Researcher: How does a nanobody grip a site that mixes greasy helical surfaces, polar side chains and a loop with exposed backbone? The target is a phage tail assembly protein from Brucella.

Target sequence: MAWKTVTHALKYPVNAGGATISAIVLREPDVDALEAIEDLGIVPGETLKVRQIRGIILALSDQPDTVIGKLHRSDLSELGNLLAPLLSAEEVSAVV

Starting nanobody: EVQLVESGGGLVQAGGSLRLSCVASGITIEGNLMAWYRQPPGNERDWVATIWGGSTQYADSVKGRFTVSRDNAKNTLYLQMNSLEPEDTATYYCWDLSSLIWGQGTLVTVSS

Computed backbone of the complex, before any changes:
Amino acid sequence: MAWKTVTHALKYPVNAGGATISAIVLREPDVDALEAIEDLGIVPGETLKVRQIRGIILALSDQPDTVIGKLHRSDLSELGNLLAPLLSAEEVSAVV
Amino acid sequence: EVQLVESGGGLVQAGGSLRLSCVASGITIEGNLMAWYRQPPGNERDWVATIWGGSTQYADSVKGRFTVSRDNAKNTLYLQMNSLEPEDTATYYCWDLSSLIWGQGTLVTVSS
């Protein structure tokens, strides 16, 4: 069974190592990703820092940090808009 | 503990308006990345709008019709929905990234 993914086409493609990256795929976290997200030190109710949003996206992404660190802010924000269904159970049929 | 409680849903005719509220308790929402999602009957939740710091973003299907805003003094997130269409019929949920919490949802029904 395939893990849930979402794809965002970049408004501002990133050039990395001679390749042009024009899309980011985010996926449901494995255990390594969950540990990486925990290490970001997100405190409920505190204003999120750019480093923390970057870290979440990196943990879920098919791309390395060298690509994530070069994203335009508008693409970072749009990737942020896609996080909820990957990070939180929200479906009617299987909520715990 | 931490809760998000949506309200303001109801039955409205096409072309009408509603304002949804999401009252947070147990956390302070100022500056957080918060979003509205909606779940049409029998479908998955779809992203509607996000507010983070001073920036807002909207799904293409709602741009120009919906406005997300935040009242920090009341610890409340709002979604102003104008020019409603039958396709906007859904249960609307607010979500907070910092706590990973969903609200329980408020039903919006738009009749033609």

Modeller: It has to cover the nonpolar patches while finding partners for the polar groups it buries. All structures and binding outcomes here are computed, not measured. Numbering is sequential along each chain and follows no antibody scheme. Every design edits the baseline, the best binder so far.

Researcher: Is Ile27 to Leu in CDR1, with Ser98 to Ala in CDR3, beneficial?

Modeller: No, the pair is predicted to be inconsequential, so the baseline stays. Leu27 keeps target Pro44 but leaves Gly45, and Ala98 lacks the hydroxyl that bonded to that glycine's backbone. New packing, of binder Thr28 against target Gly45 and binder Leu97 against target Ile53, may compensate.

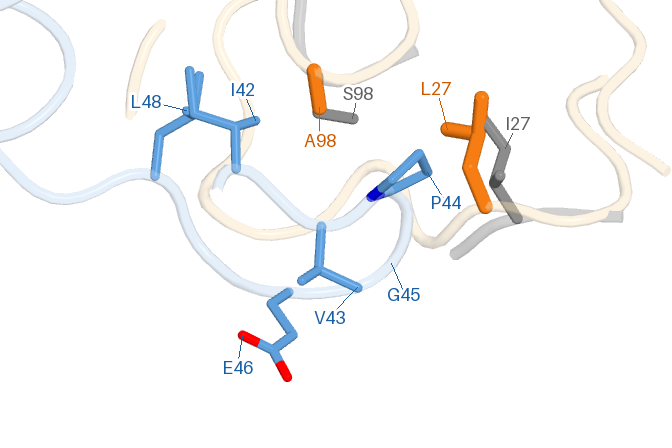
Ser98 to Ala and Ile27 to Leu near target Pro44 and Gly45, with old side chains gray, new ones orange and target residues blue. Only one of the repeated predictions is pictured each time, with dashes for its possible hydrogen bonds; only those that persist from model to model count as bonds in the text.

Researcher: Any binding benefit from Ile27 to Val with Ser98 to Asn?

Modeller: Yes, a predicted benefit, and both carry forward. The smaller Val27 still touches target Pro44 and Gly45. Asn98 hydrogen-bonds to the target backbone at Glu46 instead of Gly45, and lies against Ile42 and Leu48. Binder Leu33 and Trp52 also gain contact with that leucine. Fuller engagement of the loop may explain the gain, though neither edit is isolated.

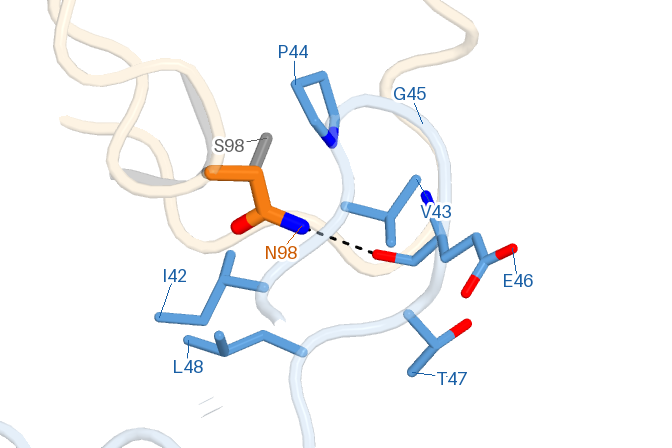
Ser98 to Asn beside target Ile42, Glu46 and Leu48.

Researcher: Does Thr28 to Val with Asn32 to Arg gain or lose affinity?

Modeller: It loses a great deal of predicted affinity, and no reliable pose emerges. Both original CDR1 residues only graze the target loop around Gly45, so their contacts don't explain the loss. A long, charged arginine may be hard to fit there.

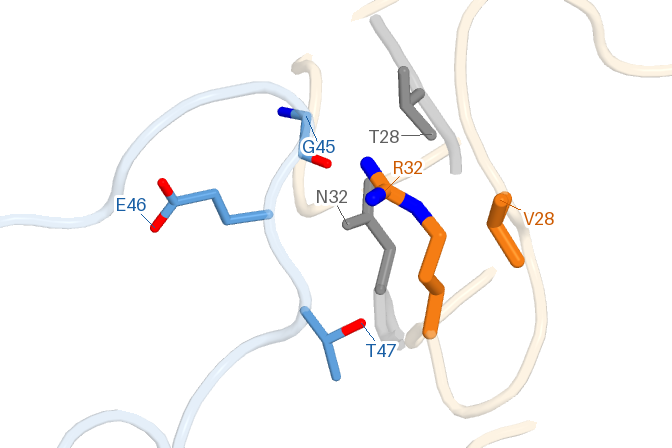
Asn32 to Arg and Thr28 to Val near target Gly45, Glu46 and Thr47.

Researcher: Is binding preserved, improved or reduced after Gly31 to Leu and Leu97 to Arg?

Modeller: Sharply reduced in the prediction, with no dependable placement. In the baseline, Gly31 pairs backbone to backbone with target Leu48, and Leu97 rests on target Leu48 and Ile56. A side chain could disturb the pairing, and arginine would bring charge into a greasy patch.

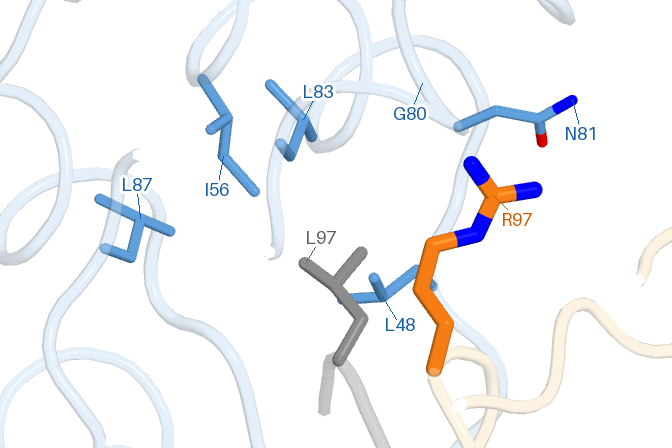
Leu97 to Arg among target Leu48, Ile56, Leu83 and Leu87.

Researcher: Do Ser55 to Gly and Asn98 to Ser reduce the binder's hold?

Modeller: No, the modelled hold becomes firmer, making this the baseline. Ser55 in CDR2 had no steady partner, whereas the Gly55 backbone bonds to target Asn81, perhaps helped by glycine's flexibility. Ser98 recovers its bond to target Gly45. The pose also shifts, trading some contacts for bonds from binder Asn32 to target Leu48 and binder Tyr37 to target Ser88, so the credit can't be assigned.

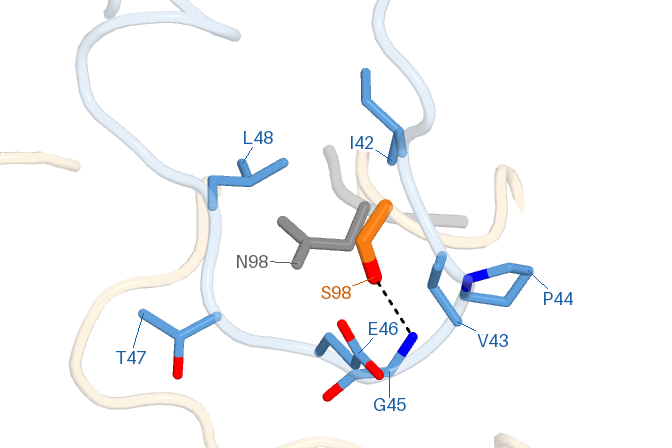
Asn98 to Ser beside target Gly45, Glu46 and Leu48.

Researcher: Can Leu97 to Phe with Ser99 to Asn be regarded as beneficial?

Modeller: No, it is predicted to be highly detrimental, leaving the pose uncertain. Leu97 sat against target Leu48 and Leu87, and Ser99 against target Pro44. A rigid ring may not fit the leucine's space, although the asparagine could also be responsible.

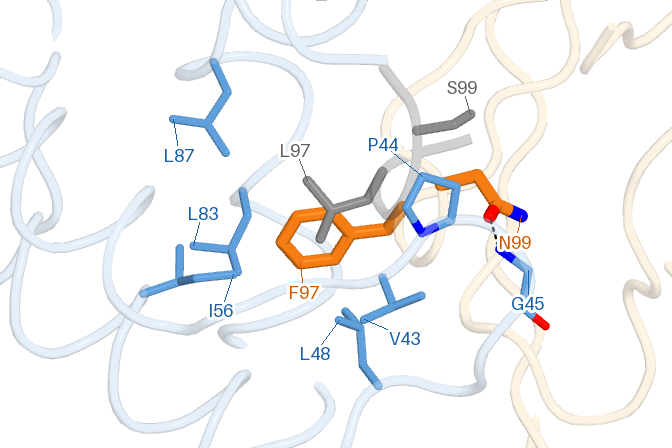
Leu97 to Phe and Ser99 to Asn near target Pro44, Leu48 and Leu87.

Researcher: Any benefit from Thr50 to Ser with Leu100 to Ser?

Modeller: Yes, computed binding improves, and both are kept. Thr50 only leaned on target Asn81, while Ser50 also bonds to its backbone. The backbones of binder Trp52 and Gly55 gain bonds to target Ser77, suggesting that losing a methyl lets CDR2 settle against the helix. Leu100 had no stable contact, and Ser100 merely brushes target Ser93.

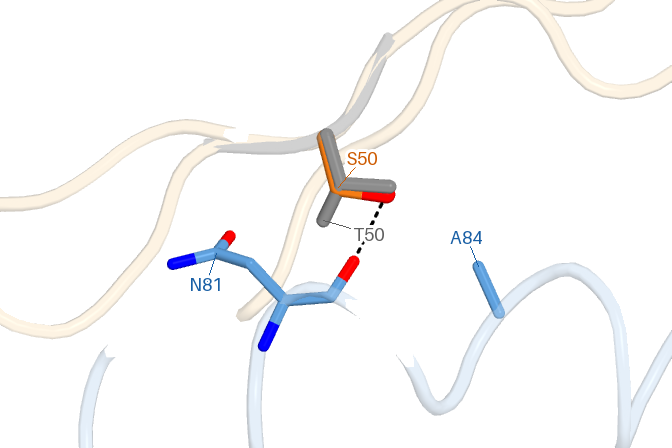
Thr50 to Ser beside target Asn81 and Ala84.

Researcher: Does affinity rise or fall with Gly31 to Asn and Gln57 to His?

Modeller: Predicted affinity falls steeply. Asn31 loses the backbone pairing with target Leu48. His57 still lies against target Asn81 and Leu82 but lacks glutamine's hydrogen bond to Glu78. The binder thus gives up a polar link on both loop and helix.

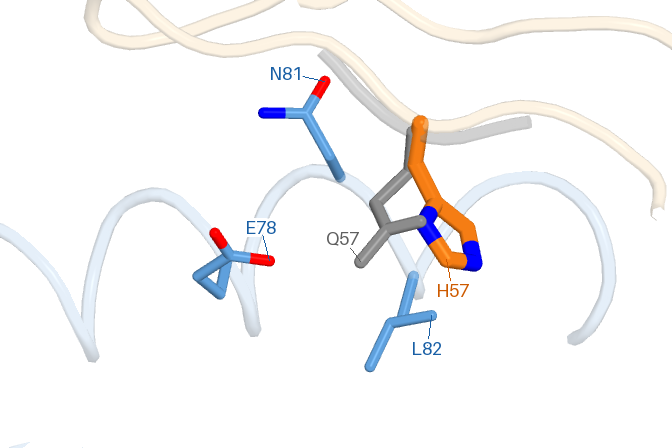
Gln57 to His beside target Glu78, Asn81 and Leu82.

Researcher: Is binding preserved after reverting Val27 to Ile and Ser50 to Thr?

Modeller: It is predicted to be reduced. Ile27 touches target Gly45 as valine did, but Thr50 drops the bond to the target's Asn81 backbone. Binder Gly31 and Gln57 lose their hydrogen bonds too, so the extra bulk may unseat the binder.

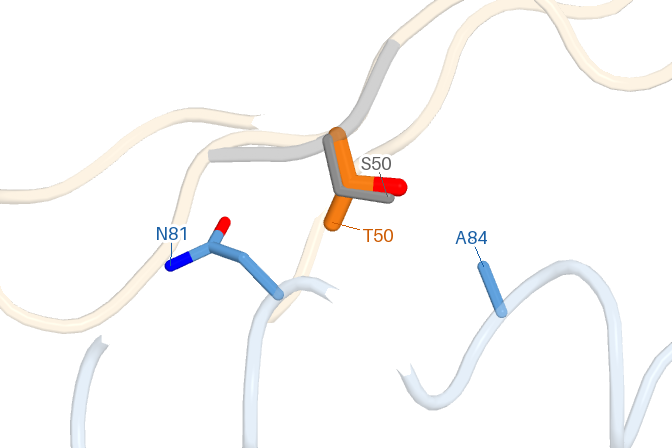
Ser50 to Thr beside target Asn81 and Ala84.

Researcher: Do Thr28 to Asn and Ile101 to Asn loosen the hold?

Modeller: No, the expected hold is about the same, and the baseline stays. Either residue at binder position 28 only skims target Gly45, and neither at 101 has a steady partner, so there is probably little to lose.

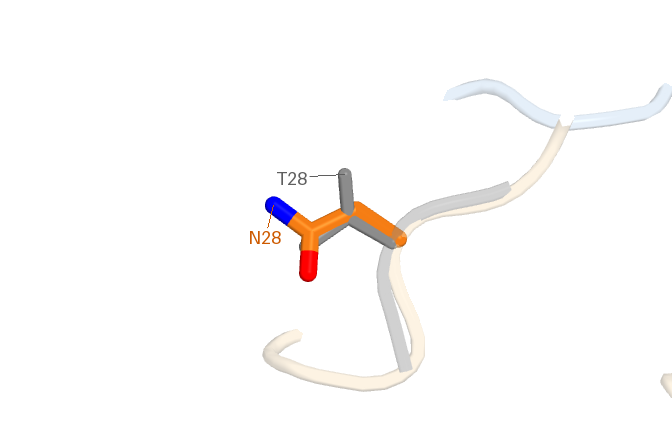
Thr28 to Asn, with no target residue close enough to draw.

Researcher: Is Asn32 to Tyr with Leu97 to Ser beneficial?

Modeller: No, it is very detrimental in the prediction. Asn32 bonded to the target backbone at Glu46 and Leu48, and Tyr32 bonds at Gly45 and Thr47 instead. The small, polar Ser97 hardly reaches target Leu48, and binder Gly31 loses its pairing. The new hydrogen bonds apparently cannot replace the old arrangement and leucine's nonpolar contact.

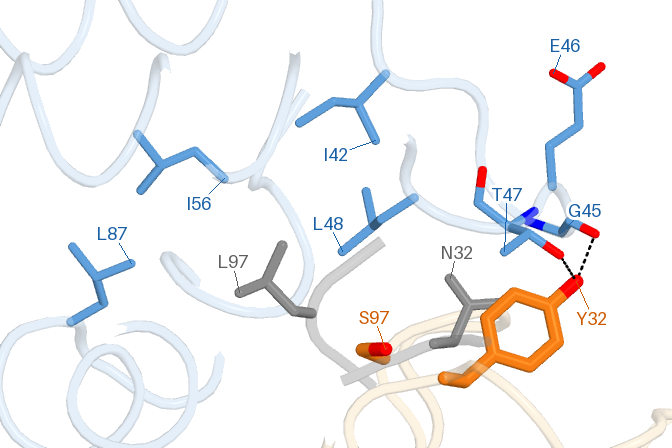
Asn32 to Tyr and Leu97 to Ser near target Gly45, Glu46, Thr47 and Leu48.

Researcher: Any benefit from Val27 to Thr with Gln57 to Asn?

Modeller: None, it's a predicted liability. Thr27 adds a bond to target Gly45, and Asn57 keeps glutamine's partners. The cost seems to lie elsewhere: binder Asn32 lets go of target Thr47 and Leu48, and binder Ser50 loses its bond to target Asn81.

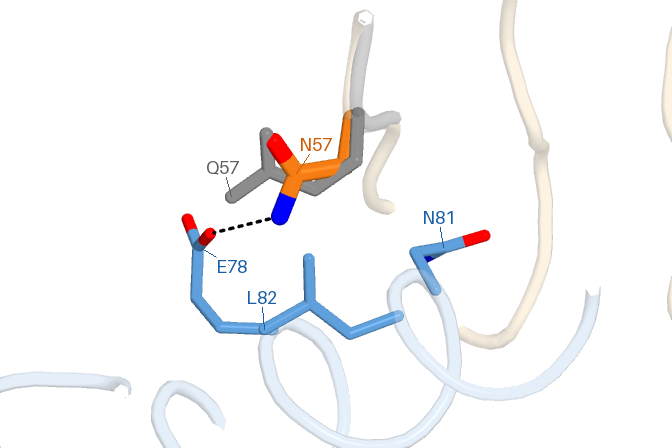
Gln57 to Asn beside target Glu78, Asn81 and Leu82.

Researcher: Does the design with Ser50 to Gln and Asp96 to Phe gain or lose affinity?

Modeller: It is predicted to lose heavily, with no trustworthy pose. Glutamine may be too long for serine's place against target Asn81. Asp96 scarcely touched target Gly45, but a large ring there could reshape CDR3.

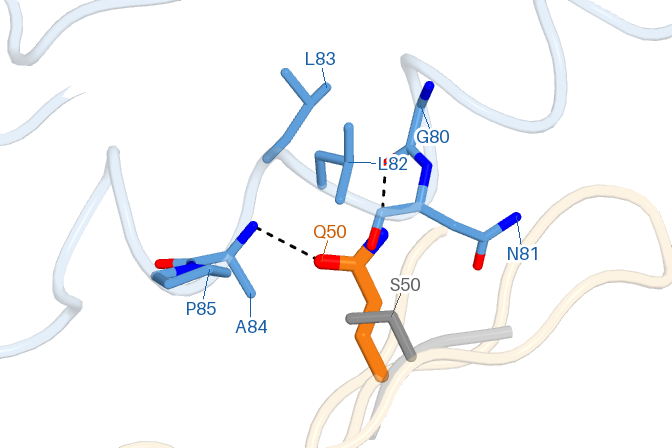
Ser50 to Gln beside the target helix from Gly80 to Pro85.

Researcher: Is binding improved, preserved or reduced by Val27 to Ile with Gln57 to His?

Modeller: Reduced, as modelled. Ile27 keeps the contact with target Gly45, but histidine again misses the bond to target Glu78. Binder Gly31 also comes unpaired from target Leu48, as in the earlier design that restores Ile27.

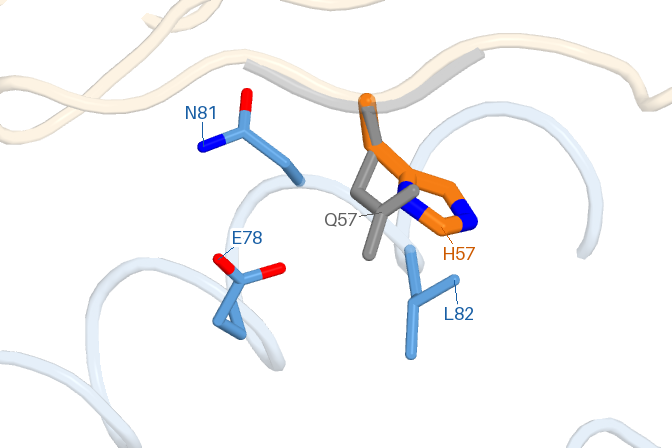
Gln57 to His near target Glu78, Asn81 and Leu82.

Researcher: Do Asn32 to His and Ser50 to Thr weaken the hold?

Modeller: Yes, the predicted hold is much weaker. His32 bonds to the target backbone at Gly45 instead of Glu46 and Leu48, and Thr50 again lacks serine's bond. Binder Gly31, Ile51 and Trp52 also lose backbone bonds, suggesting that both CDR1 and CDR2 sit less well.

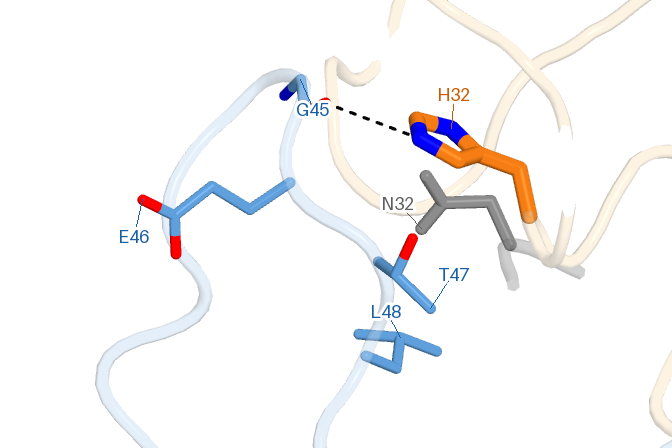
Asn32 to His beside the target loop from Gly45 to Leu48.

Researcher: Can Ser50 to Asn with Gln57 to Leu be called beneficial?

Modeller: No, the computed effect is strongly detrimental. Asn50 adds contacts with target Asn81 and Ala84, but leucine's side chain cannot hydrogen-bond to target Glu78. Backbone bonds from binder Ile51 to target Asn81, and from binder Trp52 and Gly55 to target Ser77, also vanish, which probably outweighs the local gain.

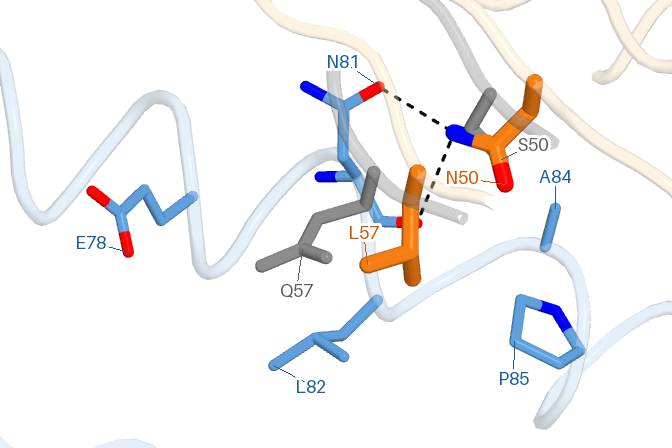
Ser50 to Asn and Gln57 to Leu near target Glu78, Asn81, Leu82 and Ala84.

Researcher: Any benefit from Gly55 to Arg with Ser99 to Val?

Modeller: None, it's a large predicted liability. Val99 meets target Pro44 as serine did. Arg55, however, gives up glycine's backbone bonds to target Ser77 and Asn81 and lies against target Arg73, where like charges probably repel. Binder Gly31, Asn32 and Trp52 lose contacts as well.

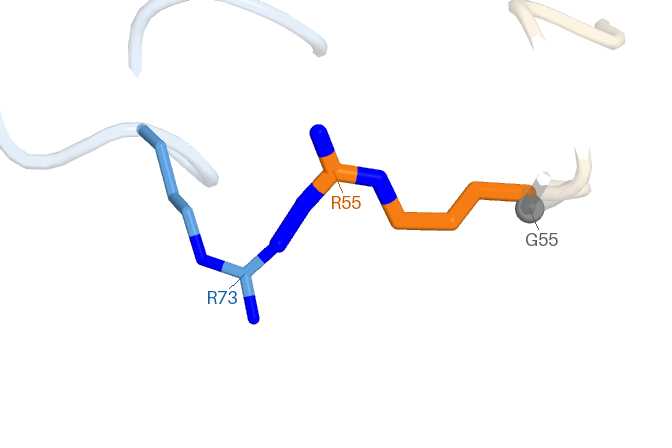
Gly55 to Arg near target Arg73, with the old binder laid onto the new pose.

Researcher: Which design is best overall?

Modeller: The one carrying Ile27 to Val, Thr50 to Ser, Ser55 to Gly and Leu100 to Ser, with position 98 back at serine. It is predicted to bind far better than the start, through a confidently modelled interface.

Final sequence: EVQLVESGGGLVQAGGSLRLSCVASGVTIEGNLMAWYRQPPGNERDWVASIWGGGTQYADSVKGRFTVSRDNAKNTLYLQMNSLEPEDTATYYCWDLSSSIWGQGTLVTVSS

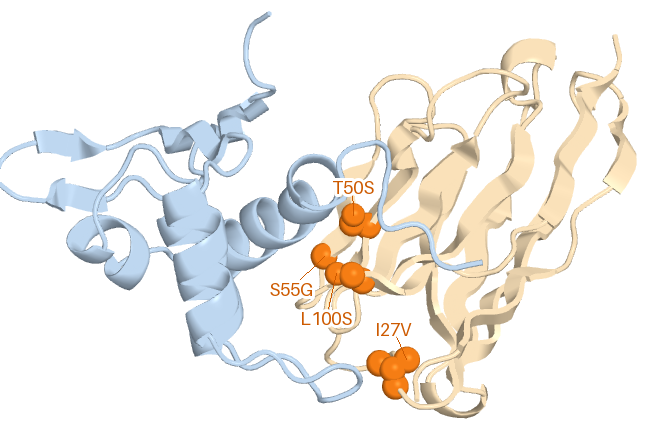
The final complex, with the target pale blue, the binder pale orange and side chains that differ from the start as orange spheres.

Researcher: What does this target want from a binder?

Modeller: The edits come in pairs, so preferences at single positions are inferences. Against the target helix, the predictions favor small binder residues, Ser50 and Gly55, which seem to let the CDR2 backbone bond to target Ser77 and Asn81, plus Gln57 reaching target Glu78. Against the loop, they favor binder Gly31, Asn32 and Ser98 bonding to exposed backbone, a compact Val27, and an aliphatic Leu97 on target Leu48. The binder's unedited aromatics, Tyr37, Trp47, Trp52, Trp95 and Trp102, cover the helical surface and nearby target Ser88.

The predictions disfavor extra bulk at binder positions 31, 32 and 50, arginine at 55, and charged, aromatic or small polar replacements for Leu97. Above all, they favor keeping the backbone hydrogen bonds intact over adding a local contact at their expense.